Fitting a helical minibinder to YclJ

How can a small protein cover a surface that is oily in places and polar in others? This site on YclJ, an uncharacterized transcriptional regulatory protein from Bacillus subtilis, sets methionines and phenylalanines among hydroxyl groups and charges. A binder has to shield the former from water while leaving the latter with suitable partners.

Target sequence: MKILMIEDNVSVCTMTEMFFFKEGFEAEFVHDGLEGYQRFTEENWDLIILDIMLPSMDGVTICRKIRETSTVPIIMLTAKDTESDQVIGFEMGADDYVTKPFSPLTLVARIKAVIRRYKATGKAVIDEDMIETECFTINKKTREVLLNGEPVENLTPKEFDLLYYLVQNPRQVFSREQLLEQVWGYQFYGDERTVDVHIKRLRKKLASEDKPFLYTVWGVGYKFDED

Starting binder, 87 residues: SVEKYERQLLELDQNRKSAAELYAAMADDMSEKQIAAEQGDTGPGGLSDQDKEDLKDMTARFKKFKKANKAERKEVFKKYKAALAAQ

The predicted pose of the binder on its target:
């Protein structure tokens, strides 16, 4: 597993490197935002860890730029005191957030969880994990989505998870809090606006059809409806 | 504020403790493998060549971390003293 961590605090990077080495993770550390983005474009990475506050280019901008070309899992490192940075980060489509200061053991656990959910488990095409609806065919194991027989490309891990959850429960309205708990997990400490960002991105990726599929129920939450 | 720097100093000390505990655990594991090999337990000559390289690499990484942690702590403590004087 090959990880790029973009973090300007050398002490944090060197600590994290020890724990990654113990886990057998191949990792590269870059201490500058612009250089880190450049390094991202030069190779294939299994996961990106990205601090928001970076010299030259901030982490929110980097996350947005990565999302223009890649669905690679992104974990943002955030400070509790910077709510505006958290909000902007959610809009740019990060997959998870870890508050600084963090335990390296917690970060390792988050990495393992995100990677497990991101990667397909193999080519054994077994229908037991298939959802078929009037318009959608979704394979949980391969993480493939067909809309009216056409592939829906470039879904991030959390975009897939959110879509899969909503499609499983047609016409049922879920609050932002419910979606956070069910899709991101109970211990996700981010803002409910993370859901709004992912819904917005899903809508854009489903926009080739004349049907919206994902409906806002104002004051309540979101639902999937293909009728 | 003074409280912000006090938290940062505490976190730096906690990080140093966590890193030292990881390193000590790895060194203890390697010592146990060596002892088992000396007592005739199975395994090619006790510590493998990879095990020895891994410990050497971790030792170098721990030294690099201690240097960076000490440097950051010195900088934060300087800011802490400045904040105290401004009170």
């Amino acid at each position: 597993m090959k990880i790029l961590m973009i973090e300007d605090n050398v002490s944090v990077c060197t600590m994290t490197e020890m724990f990654f080495f113990k886990e057998g993770f191949e990792a590269e550390f870059v201490h500058d935002g612009l250089e880190g983005y450049q390094r991202f474009t030069e190779e294939n990475w299994d996961l990106i860890i990205l601090d928001i506050m970076l010299p030259s280019m901030d982490g929110v901008t980097i996350c947005r730029k990565i999302r223009e070309t890649s669905t690679v899992p992104i974990i943002m490192l955030t400070a509790k005191d910077t709510e505006s940075d958290q909000v902007i980060g959610f809009e740019m489509g990060a997959d998870d957030y870890v508050t600084k200061p963090f335990s390296p053991l917690t970060l390792v656990a988050r990495i393992k969880a995100v990677i497990r959910r991101y990667k397909a488990t193999g080519k054994a095409v077994i229908d037991e994990d298939m959802i078929e609806t009037e318009c959608f065919t979704i394979n949980k194991k391969t993480r493939e989505v067909l809309l009216n027989g056409e592939p829906v490309e470039n879904l991030t891990p959390k975009e897939f998870d959110l879509l899969y959850y909503l499609v499983q429960n047609p016409r049922q309205v879920f609050s932002r809090e419910q979606l956070l708990e069910q899709v991101w997990g109970y211990q996700f400490y981010g803002d409910e606006r993370t859901v709004d960002v992912h819904i917005k991105r899903l809508r854009k990726k489903l926009a080739s059809e004349d049907k919206p599929f994902l409906y806002t129920v104002w004051g309540v939450g979101y639902k999937f409806d293909e009728d | 504020s003074v409280e912000k720097y006090e938290r940062q100093l505490l976190e730096l000390d906690q990080n140093r403790k966590s890193a030292a505990e990881l390193y000590a655990a790895m060194a203890d594991d390697m010592s146990e493998k060596q002892i088992a090999a000396e007592q005739g337990d199975t395994g090619p000559g006790g510590l493998s060549d990879q095990d020895k390289e891994d410990l050497k690499d971790m030792t170098a990484r721990f030294k690099k971390f201690k240097k960076a942690n000490k440097a950051e702590r010195k900088e934060v403590f300087k800011k802490y003293k400045a904040a105290l004087a401004a009170q």

All structures and outcomes here come from computation, and none has been measured. Each step mutates the template, meaning the best design so far.

1. What does D57G do to the binder's second helix, where D57 lies against target F21? Predicted affinity rises, and this variant becomes the template. Glycine only grazes F21, and binder D54 also eases away from it. Moving carboxylates off an aromatic ring probably lowers the cost of stripping away their water.

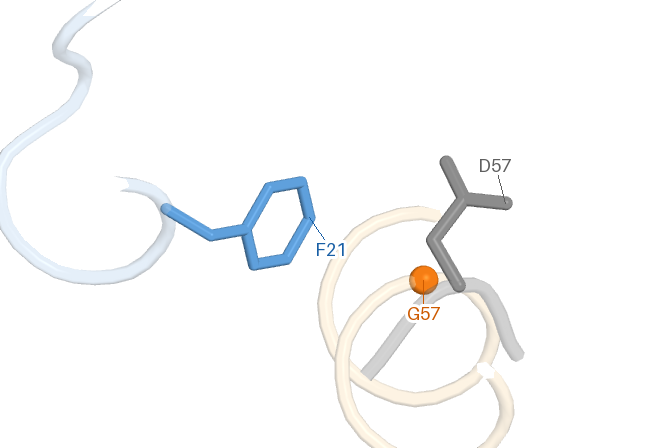
D57G beside target F21, with the old side chain gray, the new one orange and target residues blue. Throughout, dashed lines are the polar contacts of just the one model drawn; the discussion ignores those that don't recur across predictions.

2. What comes of L22F, A60V and N69Y, when L22 rests on target M18, F19 and K22, A60 has no steady partner, and N69 skims target S11? Predicted affinity holds level, and the template stays. The replacements keep the same partners, while close contact with S11 passes from binder E72 to F65. The added bulk seems to bring no net benefit.

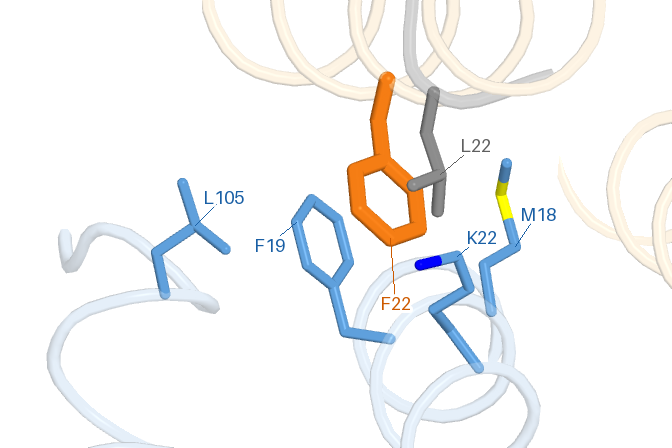
L22F with target M18, F19, K22 and L105.

3. How do G57W and F62W fare, given that G57 grazes target F21 and F62 presses on target M18? The pair is predicted to destabilize the complex and is dropped. W57 reaches target E17 and F21, and W62 keeps M18. Despite new contacts elsewhere, binder R61 loses F21, K64 loses its salt bridge to E17, and M58 leaves target K22, suggesting that the large rings crowd their neighbors.

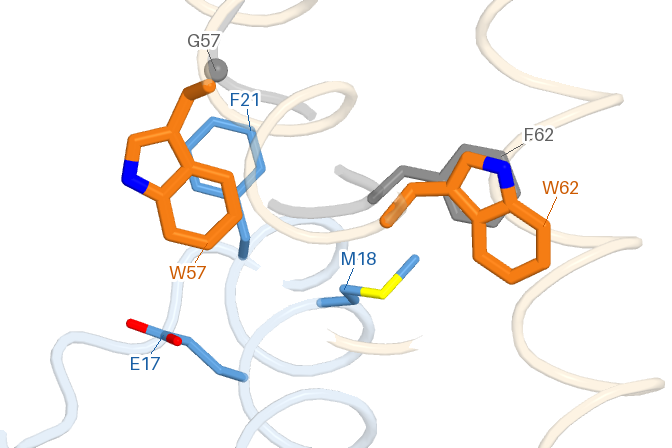
G57W and F62W with target E17, M18 and F21.

4. What about Q14R with L22F, where Q14 has no lasting target contact and L22 meets target M18, F19 and K22? Together they are predicted to stabilize the complex, and both enter the template. F22 keeps those partners and R14 finds no steady one, so the contacts leave the gain unexplained.

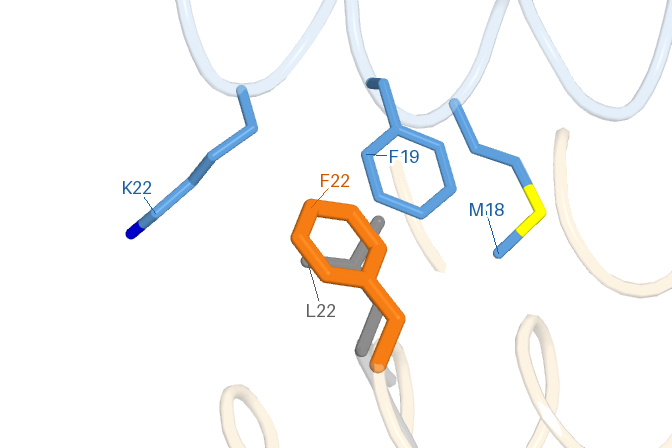
L22F with target M18, F19 and K22.

5. R7 brushes target D81 and F62 rests on target M18, so what follows from R7K and F62I? Predicted affinity falls sharply, and neither is kept. The binder can no longer be placed reliably. A short, branched isoleucine may fail to fill the ring's space, though the two mutations are not tested apart.

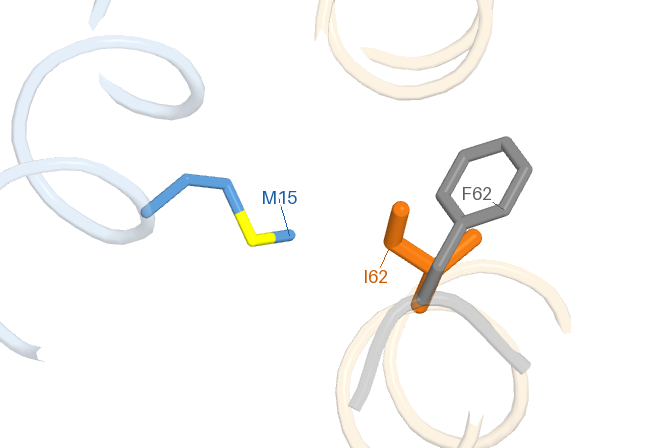
F62I near target M15, with the old binder laid onto the new pose.

6. What is the effect of E11I, A19Y and F62I, whose original residues touch target P101, M15 and M18, and M18, respectively? The set is predicted to destabilize the complex greatly and is discarded. No dependable binding arrangement emerges. F62I is again a suspect, but tyrosine may also be too large for alanine's place.

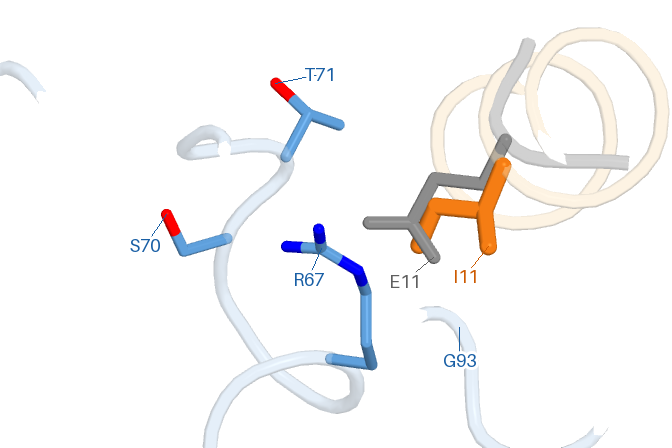
E11I with target R67, S70, T71 and G93, the old binder laid onto the new pose.

7. How does N69T play out, where asparagine only skims target S11? Predicted affinity falls, so N69 stays. Threonine sits closer on S11, while binder A68 trades its packing on target V10 and S11 for a backbone hydrogen bond to S11. That lost fit may outweigh a new salt bridge between binder D29 and target K141.

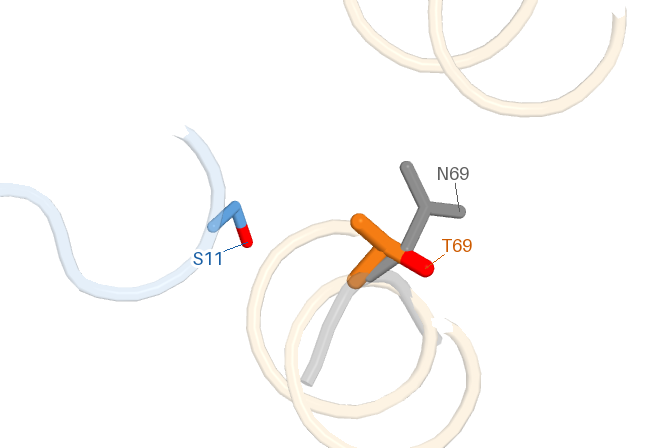
N69T beside target S11, with the old binder laid onto the new pose.

8. What happens with D54W and F65Y, when D54 hardly reaches target F21 and F65 covers target T14, M15 and M18? Predicted affinity falls steeply, leaving the template unchanged. The binder's position becomes uncertain. Burying a hydroxyl among methionines could be costly, as could the tryptophan's bulk.

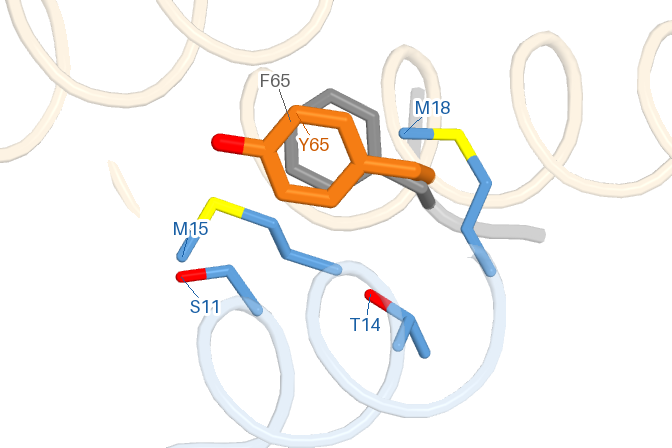
F65Y with target S11, T14, M15 and M18.

9. Neither D28 nor L55 keeps contact with the target, so what do D28L and L55F do? They are predicted to destabilize the complex severely and are dropped. Both new residues remain off the interface, while binder M26 gains target K22 and F65 gains target S11. These contacts do not explain the loss.

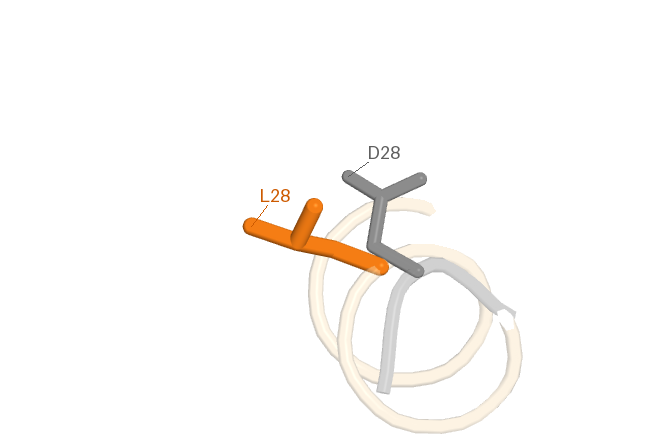
D28L, with no target residue close enough to draw.

10. What results from S18I, Y23F and N69Y, at positions that lightly touch target M15, M18 and S11, respectively? Predicted affinity rises, and all three join the template. I18 nestles against target M15 and F19, while F23 and Y69 remain peripheral. Binder R14 now hydrogen bonds to the backbone of target F102, and F65 shifts from M18 to S11. Isoleucine covering an oily patch is a plausible cause, though it is not isolated.

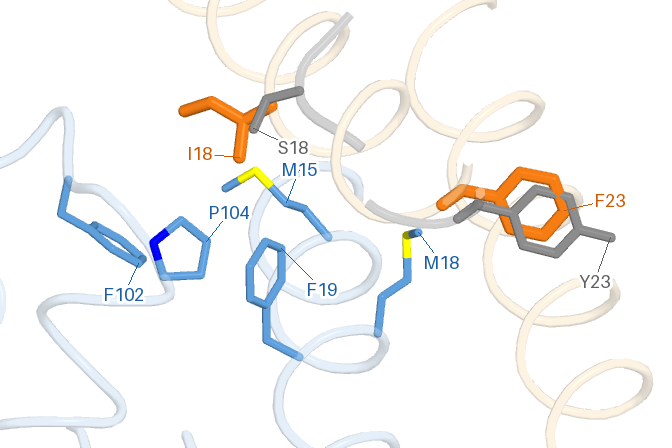
S18I and Y23F with target M15, M18, F19, F102 and P104.

11. How do the reversions F22L and F23Y compare, with F22 lying on target M18, F19 and K22, and F23 grazing M18? Predicted affinity is essentially unchanged, and the template stands. Both positions keep their partners. Binder R14 loses its hydrogen bond as F65 regains M18, changes that may offset each other. Leucine appears adequate at position 22.

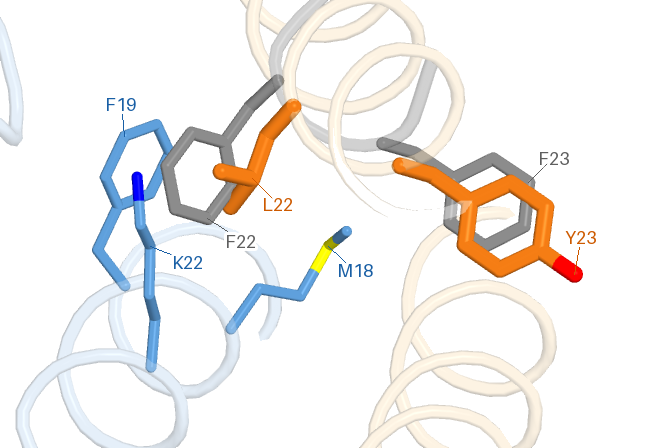
F22L and F23Y with target M18, F19 and K22.

12. What if A19Y, F22I and R61Y come together? In the template, A19 touches target M18, F22 meets target M18, F19 and K22, and R61 lies on target F21 while forming a salt bridge with target E17. Predicted affinity falls a long way, and the set is rejected. With no trustworthy placement, the cause is open: crowding at 19, branching at 22 or lost charge at 61 could each contribute.

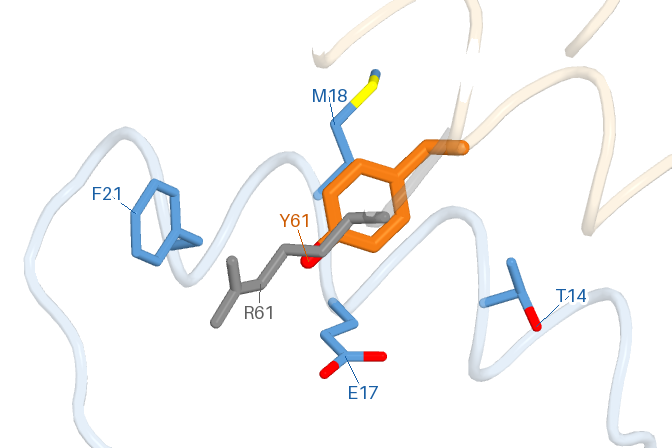
R61Y with target T14, E17, M18 and F21.

13. What do F22L and R61K make of F22's hold on target M18, F19 and K22, and R61's on target E17 and F21? They are predicted to destabilize the complex slightly and are not kept. Those contacts survive, including the salt bridge, while binder R14 again loses its hydrogen bond and F65 regains M18. Since F22L is tolerated in step 11, lysine may be a slightly poorer fit than arginine.

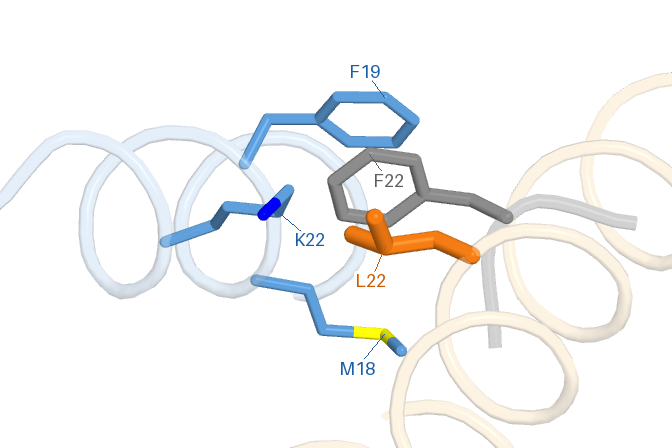
F22L with target M18, F19 and K22.

14. What does L12Q change, where leucine just reaches target S11? Predicted affinity stays about the same, and so the template keeps L12. Glutamine has no steady target contact, suggesting that this position contributes little.

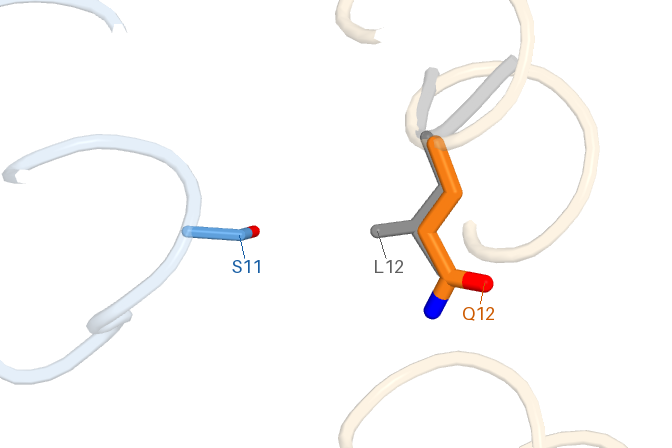
L12Q near target S11.

15. How does F62K fare in place of the ring against target M18? It is predicted to destabilize the complex, so F62 remains. Lysine still lies against M18, but a flexible, charged chain is probably a poorer cover for methionine than an aromatic face.

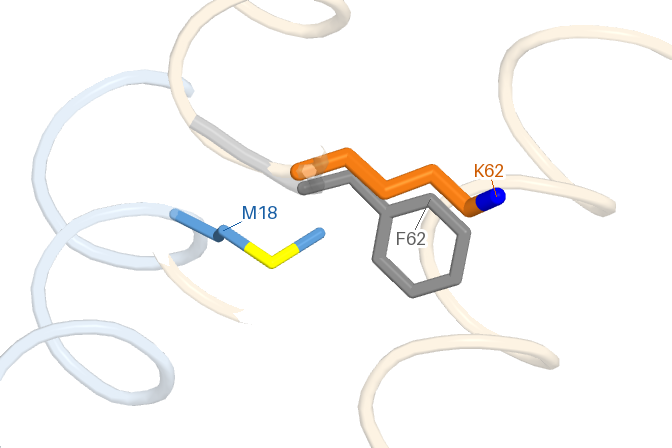
F62K beside target M18.

16. What follows from R14Q, I18S and E72Q? Beforehand, R14 bonds to the target's F102 backbone, I18 covers target M15 and F19, and E72 hydrogen bonds to target N9 and S11. Predicted affinity falls heavily, and the template is retained. Q14 merely brushes target P101, S18 scarcely reaches M15 and F19, and binder M58 loses target K22. Q72 keeps its hydrogen bonds, which points toward losses on the first helix, although the missing charge at 72 could matter too.

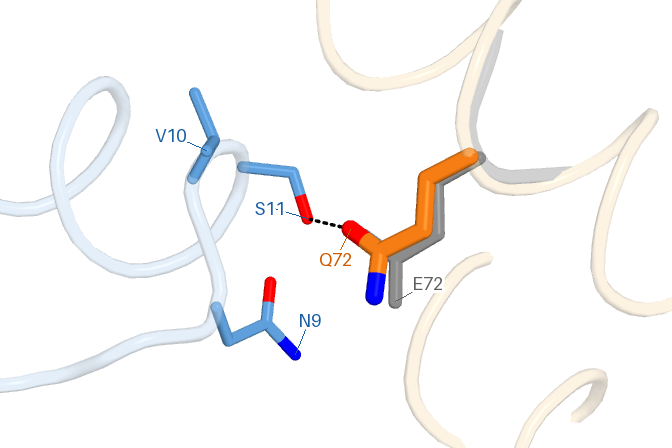
E72Q with target N9, V10 and S11.

17. What comes of K64N, where lysine rests on target T14 and forms a salt bridge with target E17? Predicted affinity shows no clear change, and K64 stays. Asparagine only skims T14 and lacks the bridge. That pairing may be worth little, perhaps because binder R61 also serves E17.

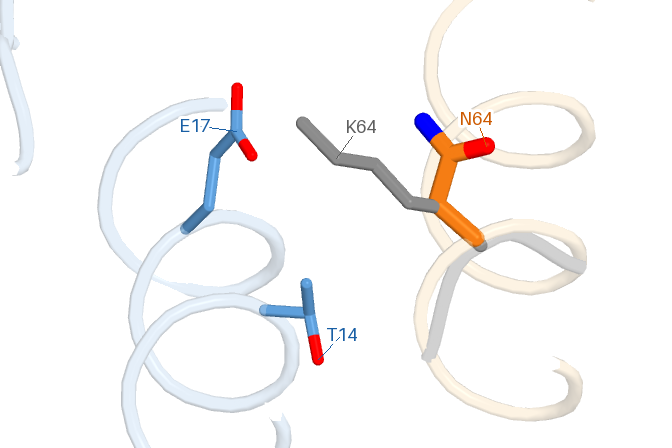
K64N with target T14 and E17.

The best design overall is the template from step 10, which carries Q14R, S18I, L22F, Y23F, D57G and N69Y. Its modelled interface is confident, and its predicted affinity is far above that of the start.

Final sequence: SVEKYERQLLELDRNRKIAAEFFAAMADDMSEKQIAAEQGDTGPGGLSDQDKEDLKGMTARFKKFKKAYKAERKEVFKKYKAALAAQ

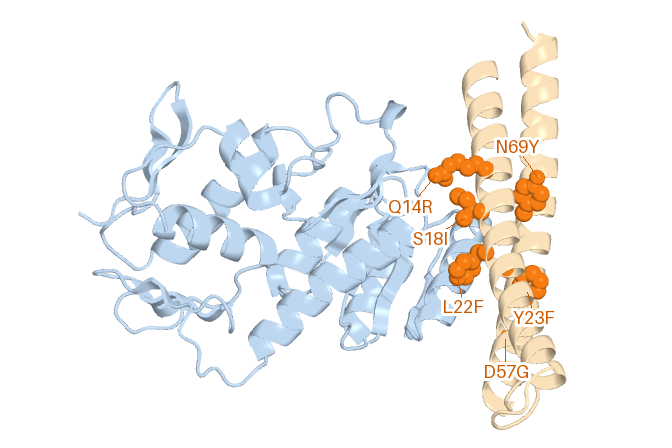
The whole final complex, with the target pale blue, the binder pale orange and side chains that differ from the start as orange spheres.

So what does YclJ want from a binder? The predictions favor nonpolar cover for target M15, M18, F19 and F21, supplied by binder I18, A19 and phenylalanine or leucine at 22 on the first helix, and by M58, F62 and F65 on the second. Around this core they favor polar partners: binder R61 for target E17, E72 for target N9 and S11, and R14 for the backbone of target F102. Binder positions 12 and 64 appear more forgiving.

The predictions also favor glycine over aspartate at binder position 57, and they disfavor lysine at 62 and threonine at 69. Isoleucine at 62, tyrosine at 19, 61 or 65, and tryptophan at 54, 57 or 62 deserve caution, though each is seen only alongside other mutations. Positions away from the interface need care too, as the large predicted loss with D28L and L55F shows.